# Nanobody substitutions against a DUF3888 domain-containing protein

A loop leucine, flanked by a lysine and a tryptophan, marks the site on this target, a DUF3888 domain-containing protein. A glutamate-rich helix and a second loop lie alongside.

Target sequence: MIERLIEPISKTIEEHDEPKLWNRGFEKIVKIKKDQTNNVFYVTVQVQTFEGAHNPPYGEETITFQIRGNEINVSNYQHREIPEAEWSKLELR

Starting nanobody: QLQLVESGGGLVQAGGSMRLSCAASRNTNYFFFGWHRQAPGKQRELVAKIGIEKAYYADSVKGRFTISRDNTKNTVYLQMNSLKVEDTAVYYCAAYDQSISEEYWGQGTQVTVSS

Residues are numbered sequentially along each chain, not by an antibody scheme. All structures and outcomes here are computed predictions, untested by experiment.

At the start, the target's Leu21 meets binder Phe32 from CDR1 and Tyr96 from CDR3, while CDR2 lies along the target from Ser10 to Pro19. Each variant is made from the best design so far and compared with it.

1. K49R and I52W, both in CDR2, lower predicted affinity. Binder Lys49 forms salt bridges with target Glu18 and Glu51 and a hydrogen bond to the Pro19 backbone, while binder Ile52 rests against target Ser10 and Lys11. The variant has no reliable pose. Either larger side chain may fit poorly, but their effects cannot be separated. The starting design stays.

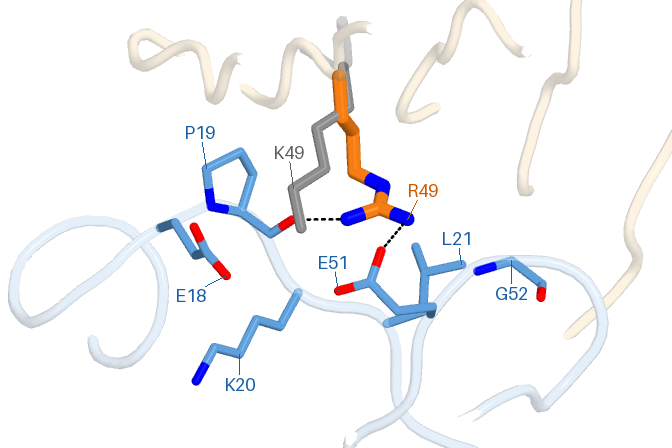
K49R near target Glu18, Pro19 and Glu51, with the old side chain gray, the new one orange and target residues blue. These views use one predicted model apiece and draw its polar contacts as dashes; the description keeps to bonds found in a majority of the models.

2. S99L in CDR3 raises predicted affinity. Binder Ser99 only grazes target Arg24, whereas leucine reaches Ile6 on the target helix. Covering that nonpolar side chain is a plausible source of the gain, though a salt bridge also appears between binder Glu53 and target Lys11. Leu99 is carried forward.

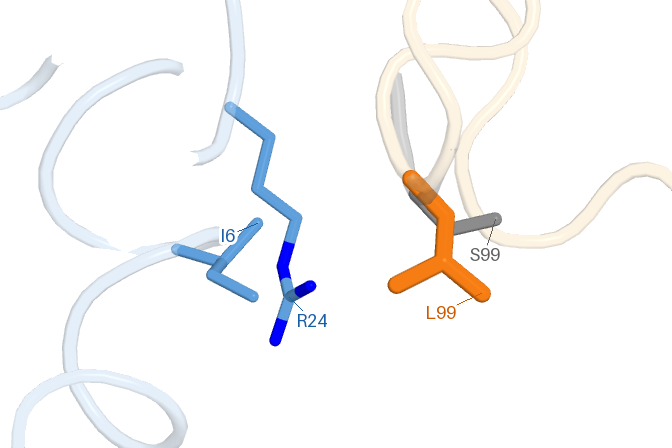
S99L with target Ile6 and Arg24.

3. With K54N and Y56W in CDR2, predicted affinity falls. Binder Lys54 lies against target Glu14 and hydrogen-bonds to it through its own backbone, and binder Tyr56 contacts target Glu18. Asparagine gives up length and charge beside an acidic stretch, and tryptophan adds bulk. Either could hurt, but the new pose is too uncertain to tell. Neither is kept.

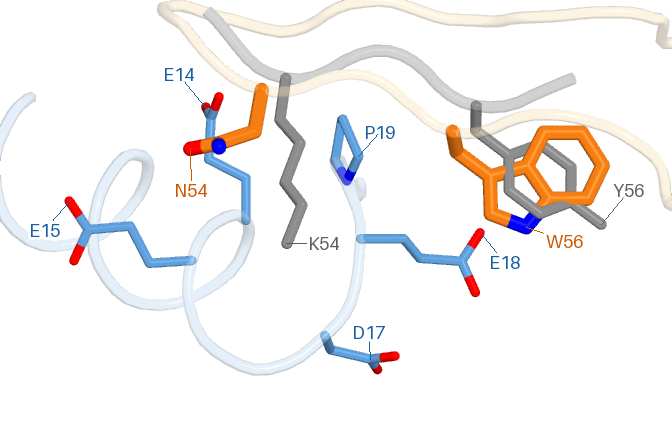
K54N and Y56W beside target Glu14, Asp17 and Glu18.

4. L99P and S101P put prolines into CDR3, and predicted affinity falls sharply. Beforehand, binder Leu99 contacts target Ile6, and binder Ser101 sits against target Asn23 and hydrogen-bonds to the Arg24 backbone. Proline restricts the backbone and cannot donate a hydrogen bond, so the loop may lose its shape, although no dependable pose shows this. The pair is dropped.

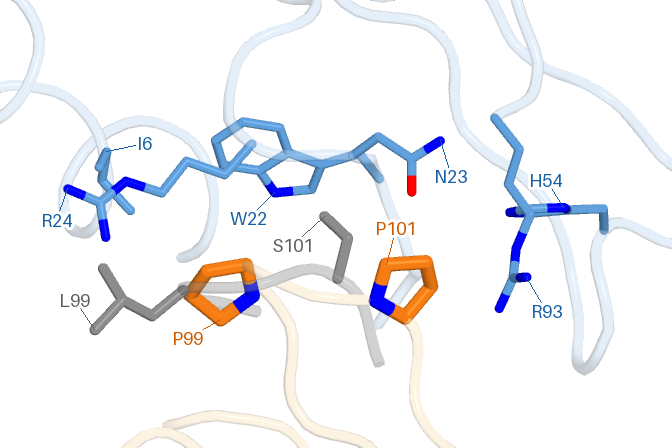
L99P and S101P with target Ile6, Asn23 and Arg24.

5. F32H in CDR1 comes with E53S in CDR2, and predicted affinity rises. Binder Phe32 touches target Ser10, Pro19, Lys20 and Leu21, of which histidine retains only Leu21. Binder Ser53 keeps the backbone hydrogen bond to target Glu14 but gives up the salt bridge to Lys11, and binder Ser101 no longer rests on target Asn23. These losses do not explain the gain. Removing a negative charge near the acidic helix might help, as might a smaller, more polar ring. Both substitutions are carried forward.

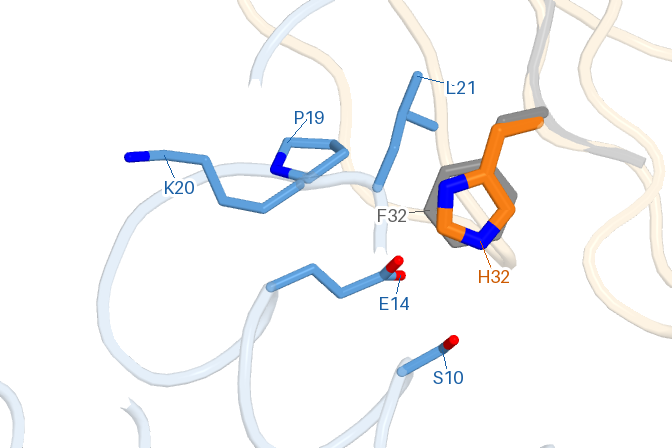
F32H among target Ser10, Pro19, Lys20 and Leu21.

6. K49Y and K54R in CDR2 bring a large fall in predicted affinity. In the best design so far, binder Lys49 pairs with target Glu18 and Glu51, and binder Lys54 hydrogen-bonds to the backbone of target Glu14 and Asp17. The variant cannot be placed with confidence. Tyrosine cannot form those salt bridges, a likely cost, but arginine's different shape may also contribute. Both lysines stay.

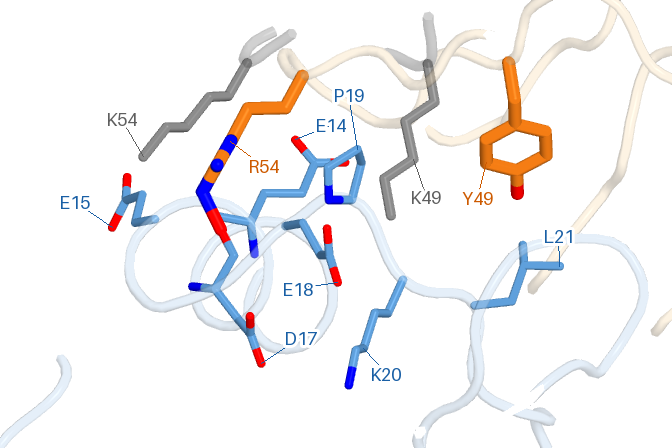
K49Y and K54R with target Glu14, Asp17, Glu18 and Pro19.

7. With Y56H in CDR2 and E103Y in CDR3, predicted affinity rises. Binder His56 contacts target Glu18 as the tyrosine does before it. Binder Tyr103 loses glutamate's hydrogen bond to the target Ala53 backbone, but keeps contact with target Gly52 and adds Leu21. More cover for that leucine and less negative charge could both help, though the share due to His56 is unknown. Both are carried forward.

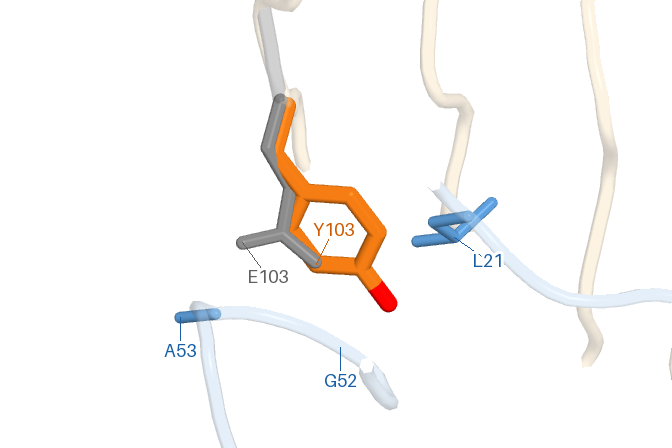
E103Y beside target Leu21, Gly52 and Ala53.

8. Y96F and L99D, both in CDR3, lower predicted affinity steeply. Binder Phe96 still meets target Leu21 and Phe50 but, lacking the hydroxyl, loses the hydrogen bonds to Asn23 and the Trp22 backbone. Binder Asp99 gains a salt bridge with target Arg24, and binder Ser101 shifts its hydrogen bond from the target Arg24 backbone to Asn23. Binder Tyr30 and Ile52 lose contact with target Ile6 and Glu7, respectively. This variant alone cannot assign the loss to either substitution, and it is set aside.

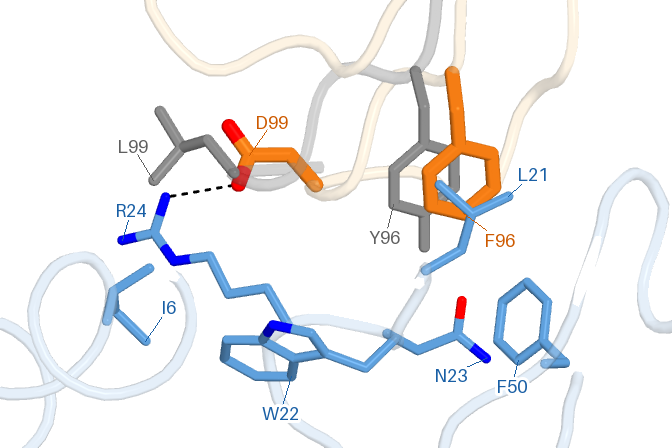
Y96F and L99D with target Ile6, Leu21, Trp22, Asn23, Arg24 and Phe50.

9. After G51R in CDR2, predicted affinity falls by a wide margin. Binder Gly51 scarcely reaches target Glu14 and Pro19. Arginine contacts both, along with target Ser10, and forms salt bridges with Glu7 and Glu14, while binder Gln98 gains a hydrogen bond to target Trp22. However, binder Ile52 comes away from target Glu7, Ser10 and Lys11. The long side chain seems to displace its neighbour from the helix, at a cost the new charge pairs do not repay. Glycine stays.

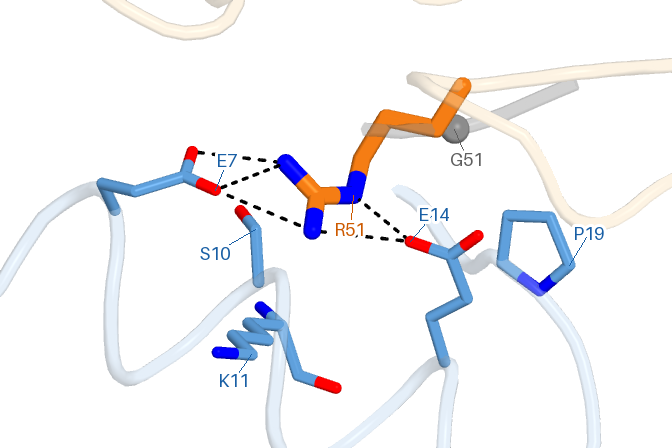
G51R among target Glu7, Ser10, Lys11, Glu14 and Pro19.

10. Q98L is paired with L99D in CDR3, and predicted affinity falls heavily. Binder Leu98 touches target Ile6 and Trp22 but cannot make glutamine's hydrogen bond to the Trp22 backbone. Binder Asp99 forms a salt bridge and a backbone hydrogen bond with target Arg24, while the backbone of binder Lys54 loses its bond to target Glu14. The aspartate shared with variant 8 is a suspect, though neither variant isolates it. The pair is not kept.

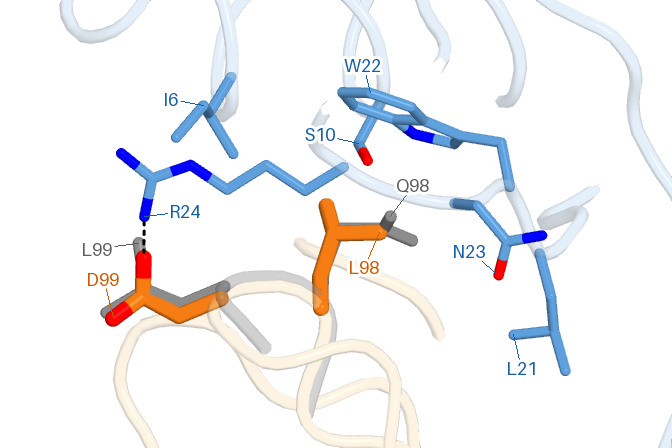
Q98L and L99D near target Ile6, Trp22 and Arg24.

11. Y96F alone leaves predicted affinity about level. The binder ring remains against target Leu21 and Phe50 while its hydrogen bonds to Trp22 and Asn23 disappear. Elsewhere, binder Gln98 gains a hydrogen bond to target Trp22, and binder Ser101 gains contact with target Asn23 and a backbone hydrogen bond to Arg93. The hydroxyl appears dispensable, perhaps because these neighbours compensate. The best design so far retains Tyr96.

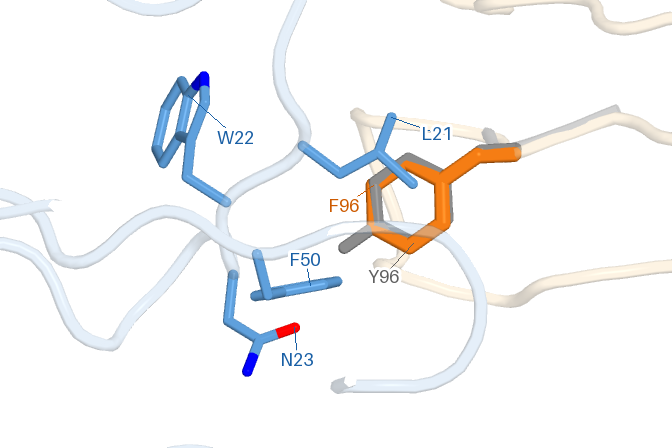
Y96F with target Leu21, Trp22, Asn23 and Phe50.

12. L99D by itself sends predicted affinity far down, which could account for variants 8 and 10. Binder Leu99 by now only brushes target Ile6 and Arg24, and aspartate just skims Arg24, with no salt bridge. Such light contacts do not explain the size of the fall. A charge near nonpolar target Ile6 may be costly, or aspartate may alter the shape of CDR3. Leucine stays.

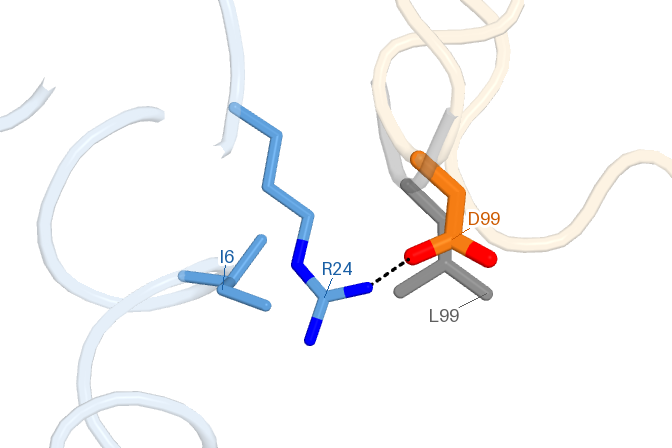
L99D with target Ile6 and Arg24.

13. With Q98F in CDR3, predicted affinity falls. Binder Phe98 keeps contact with target Trp22 and adds Leu21, but loses glutamine's hydrogen bond to the Trp22 backbone, as leucine does in variant 10. A polar partner for that backbone seems worth more here than extra nonpolar contact. Gln98 is retained.

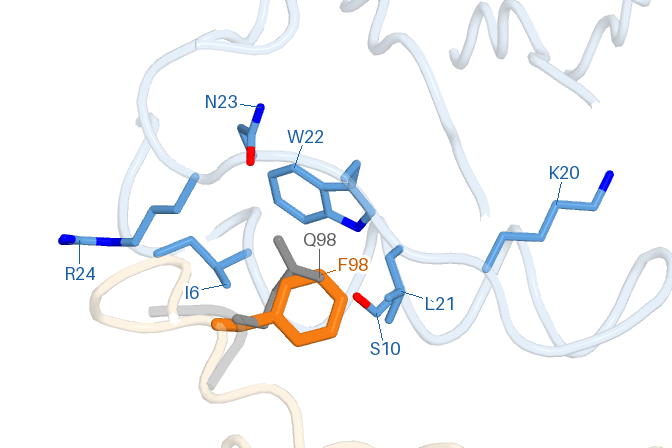
Q98F beside target Leu21 and Trp22.

14. S53Y and K54H in CDR2 reduce predicted affinity. Binder Tyr53 lies against target Glu7 and Lys11 and hydrogen-bonds to Glu7. Binder His54 touches target Glu14 and Glu15 but lacks lysine's hydrogen bonds to the backbone of Glu14 and Asp17. Binder Ile52 also loses target Ser10 and Lys11, echoing variant 9. Either loss could outweigh the added contacts, and neither substitution is kept.

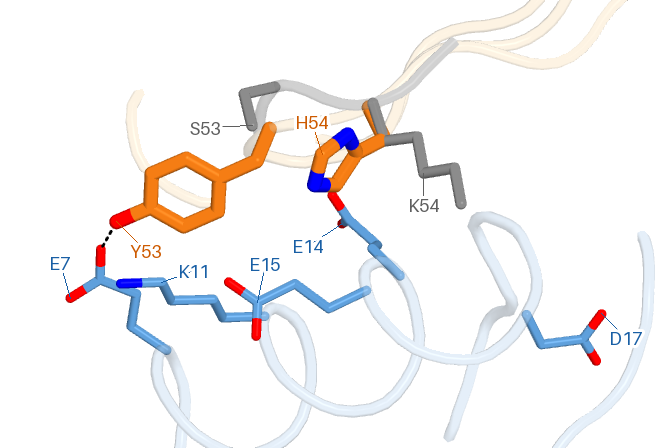
S53Y and K54H with target Glu7, Lys11, Glu14, Glu15 and Asp17.

15. Y96M in CDR3 produces a large fall in predicted affinity. Binder Met96 contacts target Leu21 and Phe50 without tyrosine's hydrogen bonds. Phenylalanine does the same at no evident cost, so the contact partners alone do not explain the result. A flat, rigid ring probably fills this space better than a flexible chain. Tyr96 stays.

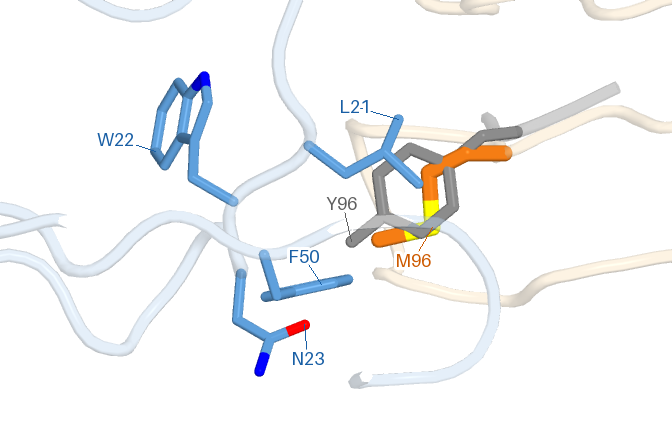
Y96M among target Leu21, Trp22, Asn23 and Phe50.

16. With G51D in CDR2 and Y96N in CDR3, predicted affinity falls sharply. No trustworthy pose emerges. Judging from the earlier structure, binder Asp51 would put a negative charge near target Glu14, and binder Asn96 would leave target Leu21 and Phe50 without the tyrosine ring. Both are plausible costs, and both substitutions are discarded.

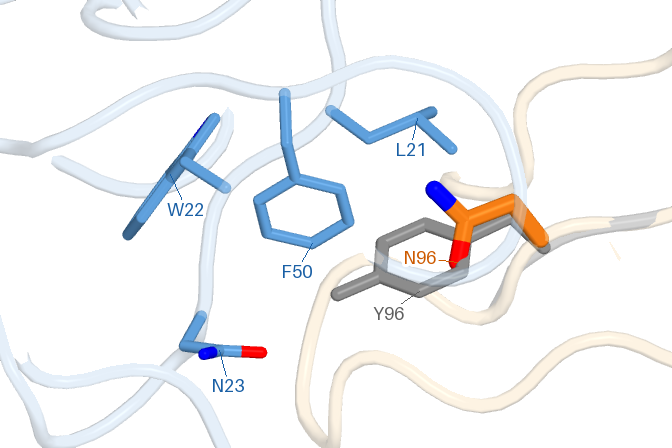
Y96N, laid onto the earlier design's pose, with target Leu21, Trp22, Asn23 and Phe50.

The best design overall is variant 7, which carries F32H, E53S, Y56H, S99L and E103Y. Its predicted affinity is far above that of the start, and its interface is modelled with moderate confidence.

Final nanobody: QLQLVESGGGLVQAGGSMRLSCAASRNTNYFHFGWHRQAPGKQRELVAKIGISKAHYADSVKGRFTISRDNTKNTVYLQMNSLKVEDTAVYYCAAYDQLISEYYWGQGTQVTVSS

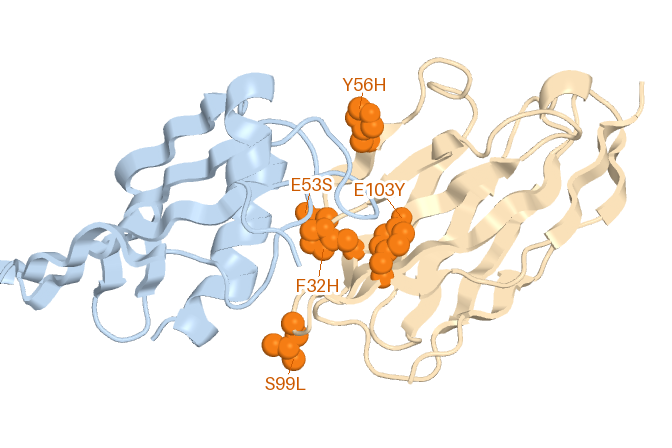
The whole final complex, with the target pale blue, the binder pale orange and side chains that differ from the start as orange spheres.

For this target, the predictions favor rings around Leu21, supplied by binder His32, Tyr96 and Tyr103. The evidence is clearest at binder position 96, where tyrosine or phenylalanine serves and methionine does not. Nearby in CDR3, they favor glutamine at 98, bonded to the target Trp22 backbone, and leucine at 99, near target Ile6.

Along the target's acidic stretch, the favored binder keeps glycine at 51, Ile52 against the helix, Lys49 paired with target Glu18 and Glu51, and Lys54 reaching the target backbone. Support for the isoleucine and lysines comes from contacts and paired substitutions, as does that for binder His32, Ser53, His56 and Tyr103, so their individual worth is uncertain.

On the binder, the predictions argue against aspartate at 99, arginine at 51, phenylalanine at 98 and the proline pair at 99 and 101. They also discourage adding salt bridges or bulk that pull binder Ile52 off the target helix.